The target was a bacteriophage protein from Neisseria shayeganii, possibly a single domain of a larger chain. Its binding site was mostly helical and rich in lysine and arginine, with neutral polar residues among them.

Target sequence: MNEQALFGSVEEALTFAFHYSAEQSPRTPMTALAQGGAIGSGKGLHGVDGAAQAAMILNKLDALPKEQRWALTVRFGDVERECPCCGHPAKSNEWKDAVDGLSWCVELEGIPKQMRHAMIAKVLCRQPHNFRADCERYGLVLRTLNRQKNSLKTRLNALERKGLDEMRDILFDLLPNAA

Starting design, a 72-residue minibinder: MRLFSEEDFRRAAEALESQRNFDDDDRELAELFREAIEEGVYKDPEAQAAFFEKLDEEQGFLEDDFFRLIQQ

This is the structural model for those sequences.
């Protein structure tokens, strides 16, 4: 393993970048003290380099083909941001937009938008959802829906894999060299 | 008619468990594949055919999906 690698994997780098960005707070003295060594797997990322690394990773992600970017955003950007005024958790607009974008890229004709969004979240975020109840509500056949879910899973997993491979190459200097 | 071996069922379960987005549906499928091994489903062509028919009916998981898993 590269002793100078900041992250153990591209997945860790993406998780770090999305989670760091989601907090939005500059590290206050108390927050920085409490988070000493707690953020991601990146040793030595405290202080000066954390915000710059998160921004750099997210900027590189923006350069991917849109479907790959959307898949990674849904998979790794599944973080809730706490509203400072009311404290209610909410998904980011970026995450919601990525789910919507993916829902238009997949051939799920005859499936309501809310169900398509739930299927994407199920596949990429492992969010449970009661599709049997939806089939009953909308008059859909569960066997057919399950076949569509399995096909969608194959498609989304391929998009994620391609996006991760591209990001692994792009972030080479931050990752271990296994060769 | 394809006859999948004990090793094929094990490989399918392991392939699901190694996925980046391993979820509750995958866990259930992997459990079903391991139960099929324990029950000896792979030893009997009729038992194997019945297993895959039930898998499609309940999970929408086709024999072609299984074949795809074990070819990795």
């Amino acid at each position: 393993m590269n002793e100078q690698a900041l992250f153990g994997s591209v997945e860790e780098a993406l998780t770090f970048a999305f989670h760091y960005s989601a907090e939005q707070s500059p590290r206050t003295p108390m927050t920085a003290l409490a988070q000493g060594g707690a953020i991601g797997s990146g040793k030595g990322l405290h202080g000066v380099d954390g915000a710059a690394q998160a921004a750099m990773i997210l900027n590189k992600l923006d350069a991917l083909p849109k479907e790959q970017r959307w898949a990674l955003t849904v998979r790794f950007g599944d973080v809730e941001r706490e509203c400072p005024c009311c404290g209610h958790p909410a998904k980011s607009n970026e995450w919601k937009d990525a789910v919507d974008g993916l829902s238009w890229c997949v051939e799920l004709e005859g499936i309501p938008k809310q169900m398509r969004h739930a299927m994407i979240a199920k596949v990429l975020c492992r969010q449970p959802h009661n599709f049997r109840a939806d089939c009953e509500r909308y008059g859909l056949v569960l066997r057919t829906l399950n076949r569509q879910k399995n096909s969608l899973k194959t498609r989304l997993n391929a998009l994620e894999r391609k996006g991760l491979d591209e990001m692994r190459d792009i972030l080479f200097d931050l990752l271990p060299n296994a060769a | 008619m394809r006859l999948f071996s004990e090793e094929d069922f094990r490989r399918a379960a392991e392939a699901l468990e190694s996925q980046r987005n391993f979820d509750d549906d995958d866990r259930e499928l992997a459990e079903l594949f391991r139960e099929a091994i324990e029950e000896g489903v792979y030893k009997d062509p009729e038992a194997q055919a019945a297993f895959f028919e039930k898998l499609d009916e309940e999970q929408g998981f086709l024999e072609d999906d299984f074949f795809r898993l074990i070819q990795q």

All structures and binding effects described here were computed estimates, and only experiments could confirm them.

At the start, the binder's acidic stretch D23 to D26 formed salt bridges with target K122, K149 and K153, next to polar contacts from binder R20, N21 and the F22 backbone. Further along, binder D56 paired with target R147, and binder Q59 and G60 made backbone hydrogen bonds to target N150. Each variant was made from the best design so far, called the parent.

## Variant 1: L29I

Once L29I was made, the predicted interaction with the target was strengthened. Position 29, in the binder's second helix, had no lasting contact with the target as either leucine or isoleucine, although binder L62 now rested against target R147. Isoleucine branches closer to the backbone and may have adjusted the binder's own packing, but the contacts did not establish a cause. This variant became the parent.

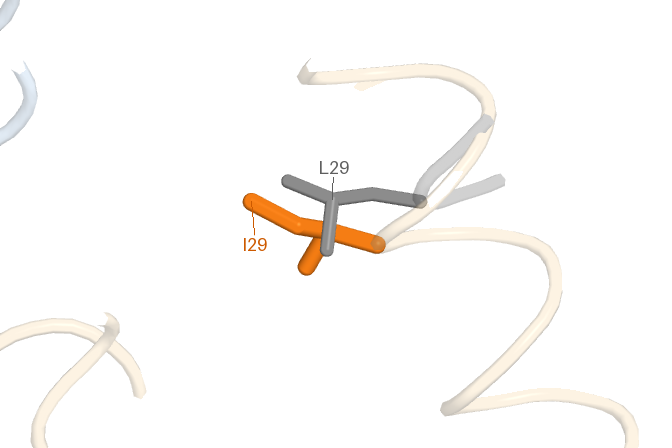
L29I, with the old side chain in gray and the new in orange; target residues, blue in these close-ups, were too distant to draw. Only one of the repeated predictions is pictured each time, with dashes for its possible hydrogen bonds; a bond that most other predictions lack is treated as absent in the text.

## Variant 2: R20Q+D25R

Carrying R20Q+D25R, the binder was predicted to bind far less readily. In the parent, loop residue R20 had formed a salt bridge with target E11, while D25 in the second helix paired with target K122 and K149. The variant could not be placed reliably on the target. Both substitutions removed a complementary charge, and D25R put a positive one where lysines had been the partners. That probably hurt, though the two effects could not be separated.

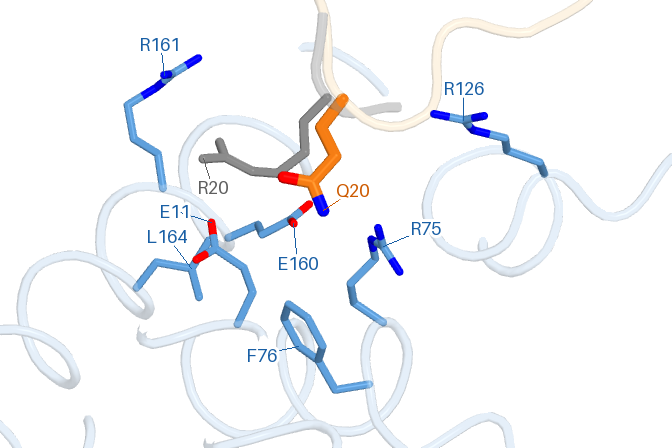
R20Q, laid onto the parent's pose, with target residues including E11, R75, R126 and E160.

## Variant 3: G60V

The complex with the G60V variant was modelled as far less tight than the parent's. Binder G60 had sat in a loop, its backbone hydrogen-bonded to target N150, and with valine no convincing binding arrangement emerged. Glycine fits tight spaces and adopts backbone angles that other residues resist, so valine probably crowded the interface or distorted the loop.

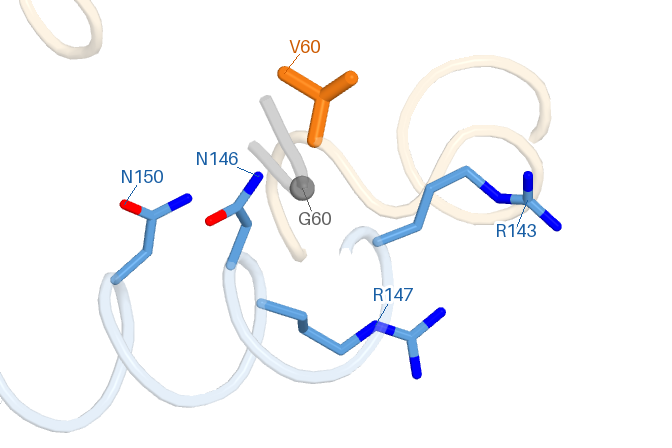
G60V beside target R143, N146, R147 and N150.

## Variant 4: D23L+G60P

The binder with D23L+G60P was a much weaker predicted hit than the parent, with no dependable placement on the target. Leucine could not keep the salt bridges from binder loop residue D23 to target K122 and K153. Proline, which is rigid and lacks a backbone NH, replaced the glycine that had bonded to target N150. Either change might have been enough.

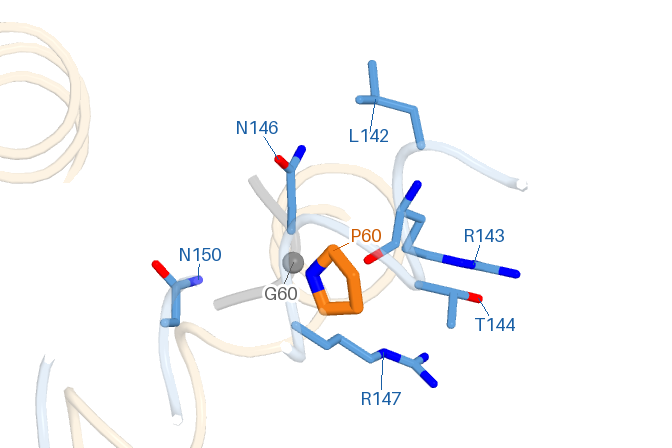
G60P, laid onto the parent's pose, with target residues including R143, N146, R147 and N150.

## Variant 5: Q19F

As I read the prediction, Q19F was a gain for binding. Glutamine at this binder loop position had hydrogen-bonded to target N157, whereas phenylalanine lay against target K153, T154 and N157. Even polar side chains offer carbon surfaces, and covering them with a broad ring plausibly outweighed an exposed hydrogen bond.

The neighbors also shifted. Binder R20 left target L164, paired with target E160 and rested against the like-charged target R75, while binder N21 lost its hydrogen bonds to target R75 and E160. Q19F was carried forward with L29I.

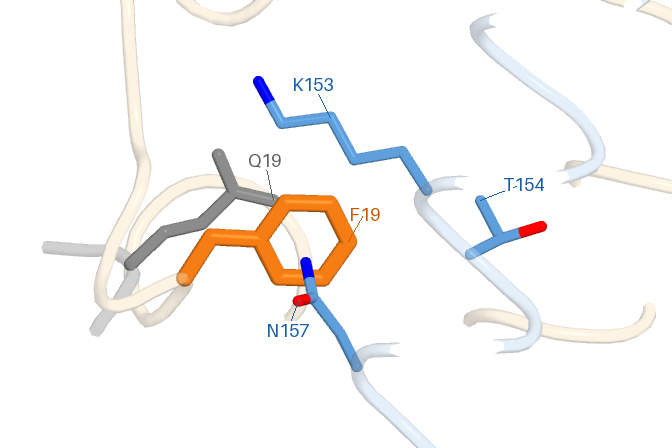
Q19F with target K153, T154 and N157.

## Variant 6: Q59D

The interaction made by the Q59D variant lost predicted strength against the parent. Position 59, at the end of the binder's third helix, kept its backbone hydrogen bond to target N150, so the contacts left the loss unexplained. The added acid found no salt bridge, even on this basic site.

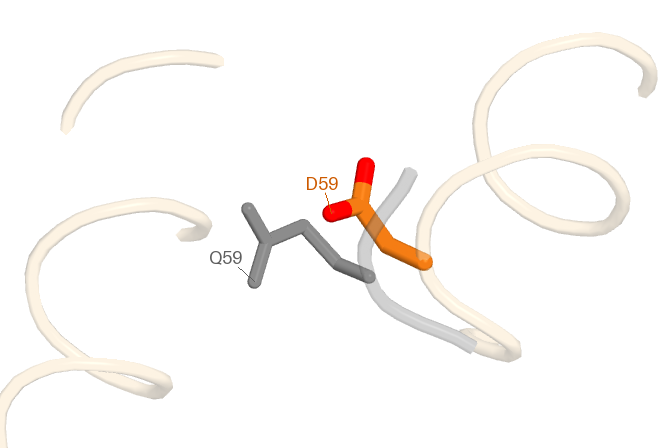
Q59D, with no target residue near enough to draw.

## Variant 7: G60T+D65G

Once G60T+D65G was introduced, the computed interaction was severely undermined, and the binder's position on the target became uncertain. Both binder residues had engaged target N150, G60 through its backbone and D65 by packing from the fourth helix. Threonine branches much as valine does and may have disrupted the loop similarly, although glycine at 65 could also have loosened the helix.

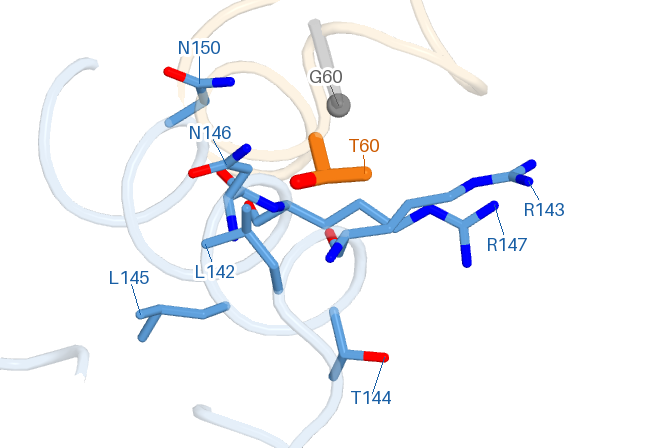
G60T, laid onto the parent's pose, with target residues including R143, N146, R147 and N150.

## Variant 8: F19H+D56Y

With F19H+D56Y, the binder was expected to bind much less readily, and it sat differently on the target. Binder residue 19 left target K153, T154 and N157 for target P128. In the binder's third helix, D56 had formed salt bridges with target R143 and R147, whereas tyrosine lay against target E160 and hydrogen-bonded to it. Losing the charge pairing, the phenylalanine packing or both may have displaced the binder.

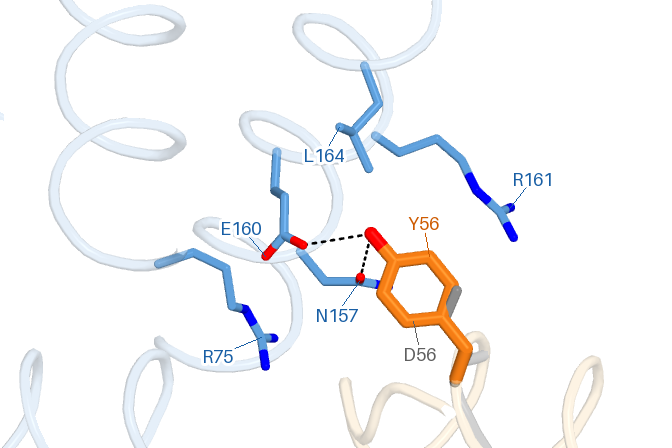
D56Y, with the parent laid onto the new pose, near target R75, N157, E160, R161 and L164.

## Variant 9: F19N+R68S

The F19N+R68S complex was predicted to hold together far less tightly than the parent's. The small asparagine only grazed target N157 and R161. In the binder's fourth helix, R68 had lain along target T154 and R155 despite the like charge, but serine made no lasting contact. Binder F61 and L69 also lost hold of target T154, while binder N21 gained packing against target V123. Together, the shorter side chains seemed to strip away too much packing around the target's T154.

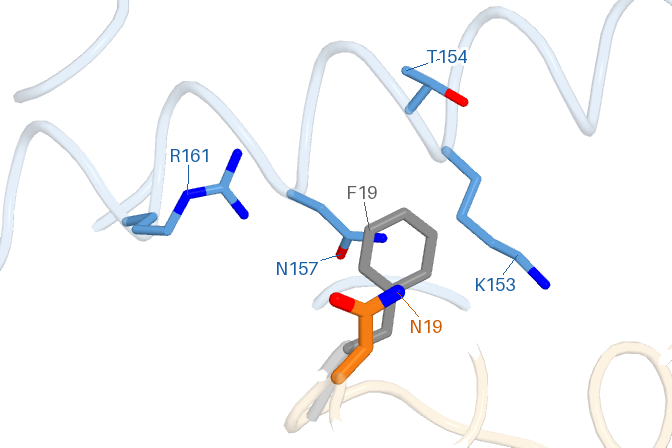
F19N with target K153, T154, N157 and R161.

## Variant 10: R20K+L62Q

The binder with R20K+L62Q was computed to be a weaker hit than the parent. Lysine stayed near the positive target R75 but lost arginine's packing there, its salt bridge to target E160 and its backbone hydrogen bond to target R126. At binder loop position 62, glutamine packed against target R147, which leucine had only brushed. Target T154 gained a hydrogen bond from binder R68 and lost contact with binder F61. The losses suggested that arginine's reach and flat guanidinium group mattered beyond its charge, although R20K was not tested alone.

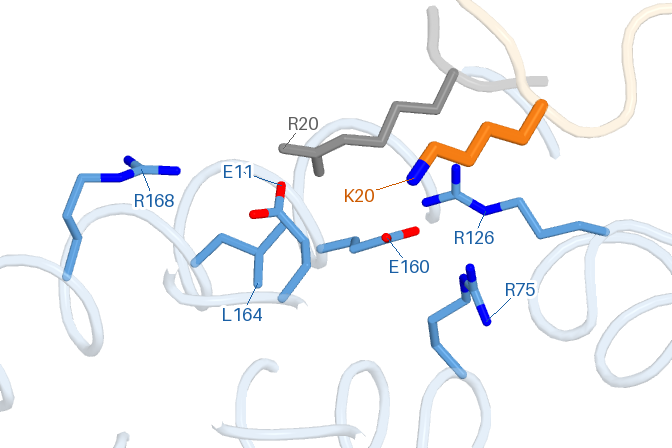
R20K among target residues including E11, R75, R126 and E160.

## Variant 11: D65T+F67E

To my eye, D65T+F67E was a gain for predicted binding. Both positions lay in the binder's fourth helix. Threonine rested against target N150 as aspartate had, and neither residue at 67 held a target contact.

Elsewhere, binder G60 gained a backbone-to-backbone hydrogen bond with target R147, and binder Q72 settled against target A158. Binder D56 lost its salt bridge to target R143, and binder F61 its packing against target T154. A small reseating of the binder may have produced the benefit, but neither substitution could be credited alone. Both joined the parent.

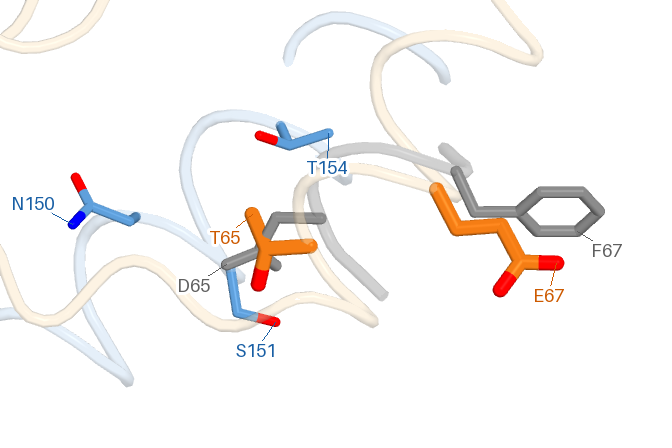
D65T+F67E with target N150, S151 and T154.

## Variant 12: D44S+A49R

The interaction made by D44S+A49R kept roughly the parent's predicted strength. Neither binder position, 44 in a loop or 49 in the third helix, engaged the target before or after, which probably explained why the charge changes were tolerated. Binder D26 gained packing against target K153 without evident benefit, and the parent was retained.

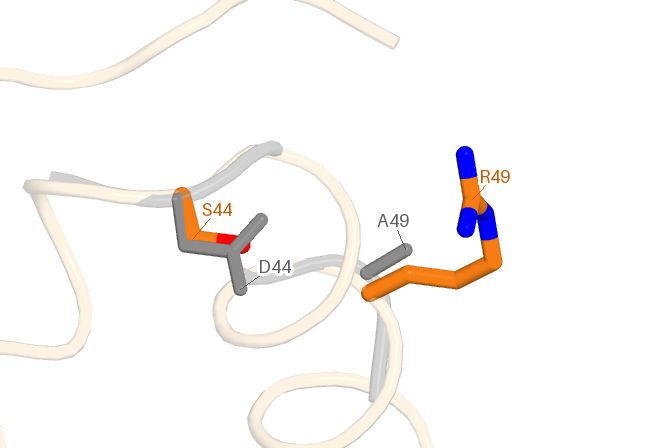
D44S+A49R, with no target residue close enough to show.

## Variant 13: L62T

Once L62T was made, the modelled interaction was largely preserved. Both side chains at this binder loop position leaned against target R147, suggesting that the contact did not require a large hydrophobic residue. The substitution was not kept.

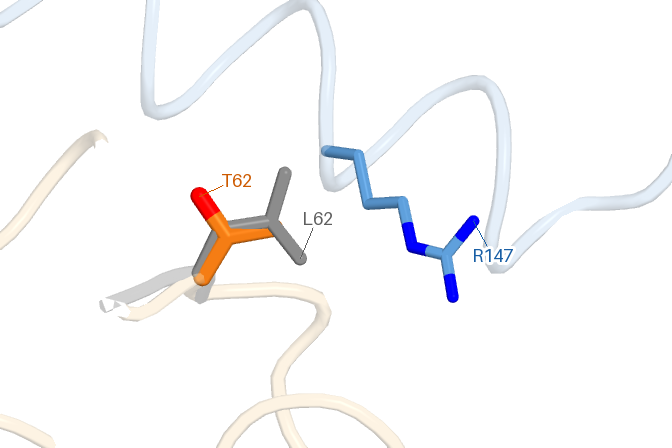
L62T beside target R147.

## Variant 14: F19R+I29L

Bearing F19R+I29L, the binder was predicted to bind about as before. Arginine kept phenylalanine's packing against target K153 and N157 and added a hydrogen bond to target T154, though it brought positive charge close to that lysine. Binder residue 29 only skimmed target N150 in either form. Binder N21 lost its backbone hydrogen bond to target K153, and binder R68 left target R155.

Arginine's long side chain apparently could stand in for the ring, but the simultaneous return to leucine obscured each substitution's own effect. The parent stayed unchanged.

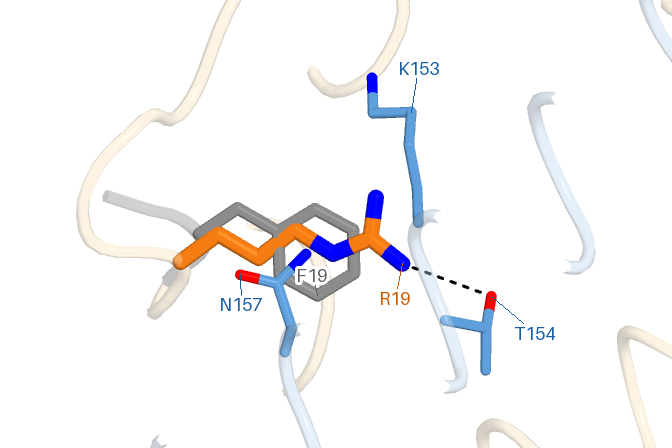
F19R with target K153, T154 and N157.

## Variant 15: E46G

The E46G complex was computed to be about as tight as the parent's. This position in the binder's third helix had no persistent target contact with either residue. Glycine often destabilizes helices, but no cost to predicted binding appeared here. It was not carried forward.

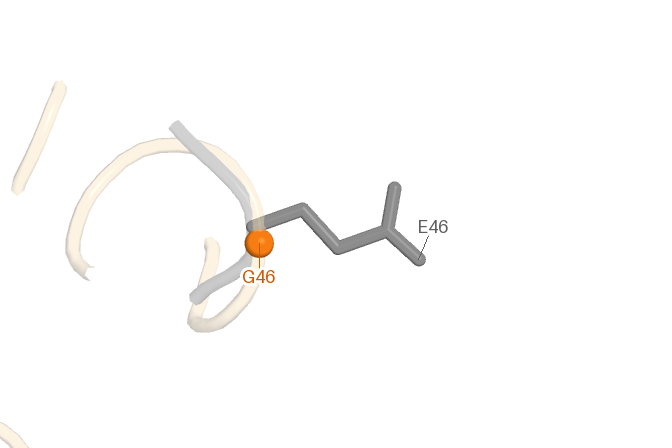
E46G, with no target residue within drawing distance.

## Variant 16: E39A

The binder with E39A was a predicted hit comparable to the parent. Neither glutamate nor alanine engaged the target from this spot in the second helix, so the acid seemed dispensable. Binder D26 picked up packing against target K153, but the parent remained in place.

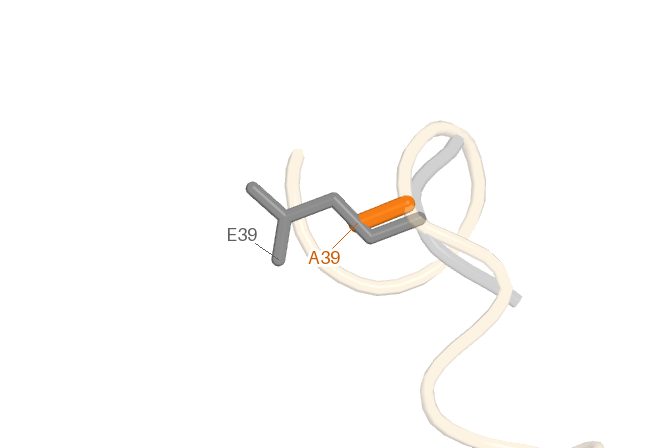
E39A, with no target residue near enough to appear.

## Variant 17: F61H

On my reading of the prediction, F61H was a non-event for binding. From this binder loop, histidine lay against target N150 as phenylalanine had, suggesting that a smaller, more polar ring sufficed. Binder D26 again gained packing against target K153. The substitution was not adopted.

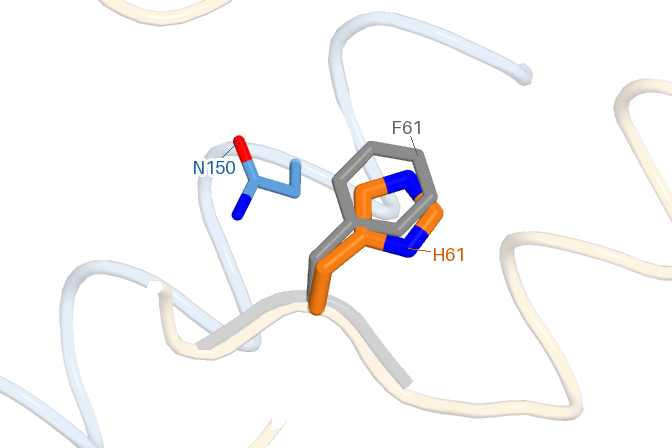
F61H beside target N150.

## What the target wanted

The best design was variant 11, which carried Q19F+L29I+D65T+F67E. It was predicted to bind far better than the start, with a confidently modelled interface.

Final sequence: MRLFSEEDFRRAAEALESFRNFDDDDREIAELFREAIEEGVYKDPEAQAAFFEKLDEEQGFLEDTFERLIQQ

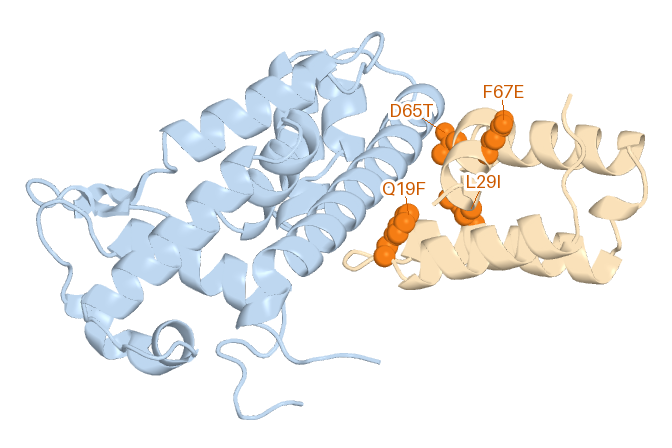
The final complex, with the target in pale blue, the binder in pale orange and side chains that differ from the start as orange spheres.

The predictions favored acids placed directly opposite the target's positive charges: binder D23 and D26 at target K153, binder D25 at target K149, and binder D56 at target R147. They also favored a large side chain at binder position 19, phenylalanine or perhaps arginine, lying across target K153 and N157. Beside it, binder R20 reached target E160 and R126, and binder N21 bonded to the backbone of target V123.

At the binder's other contact region, they favored glycine at 60, whose backbone bonded to target R147 and N150. Binder T65, R68, L69 and Q72 added packing along the target helix from N150 to A158. T65 was favored together with E67, and I29 apparently helped indirectly. Binder positions 61 and 62 accepted more polar residues that kept their packing, while 39, 44, 46 and 49 tolerated the changes tried.

The predictions argued most clearly against replacing binder G60, and also against aspartate at 59. Paired substitutions gave less direct warnings against removing the salt-bridging acids, replacing R20 or shortening the binder's side chains at 19 and 68.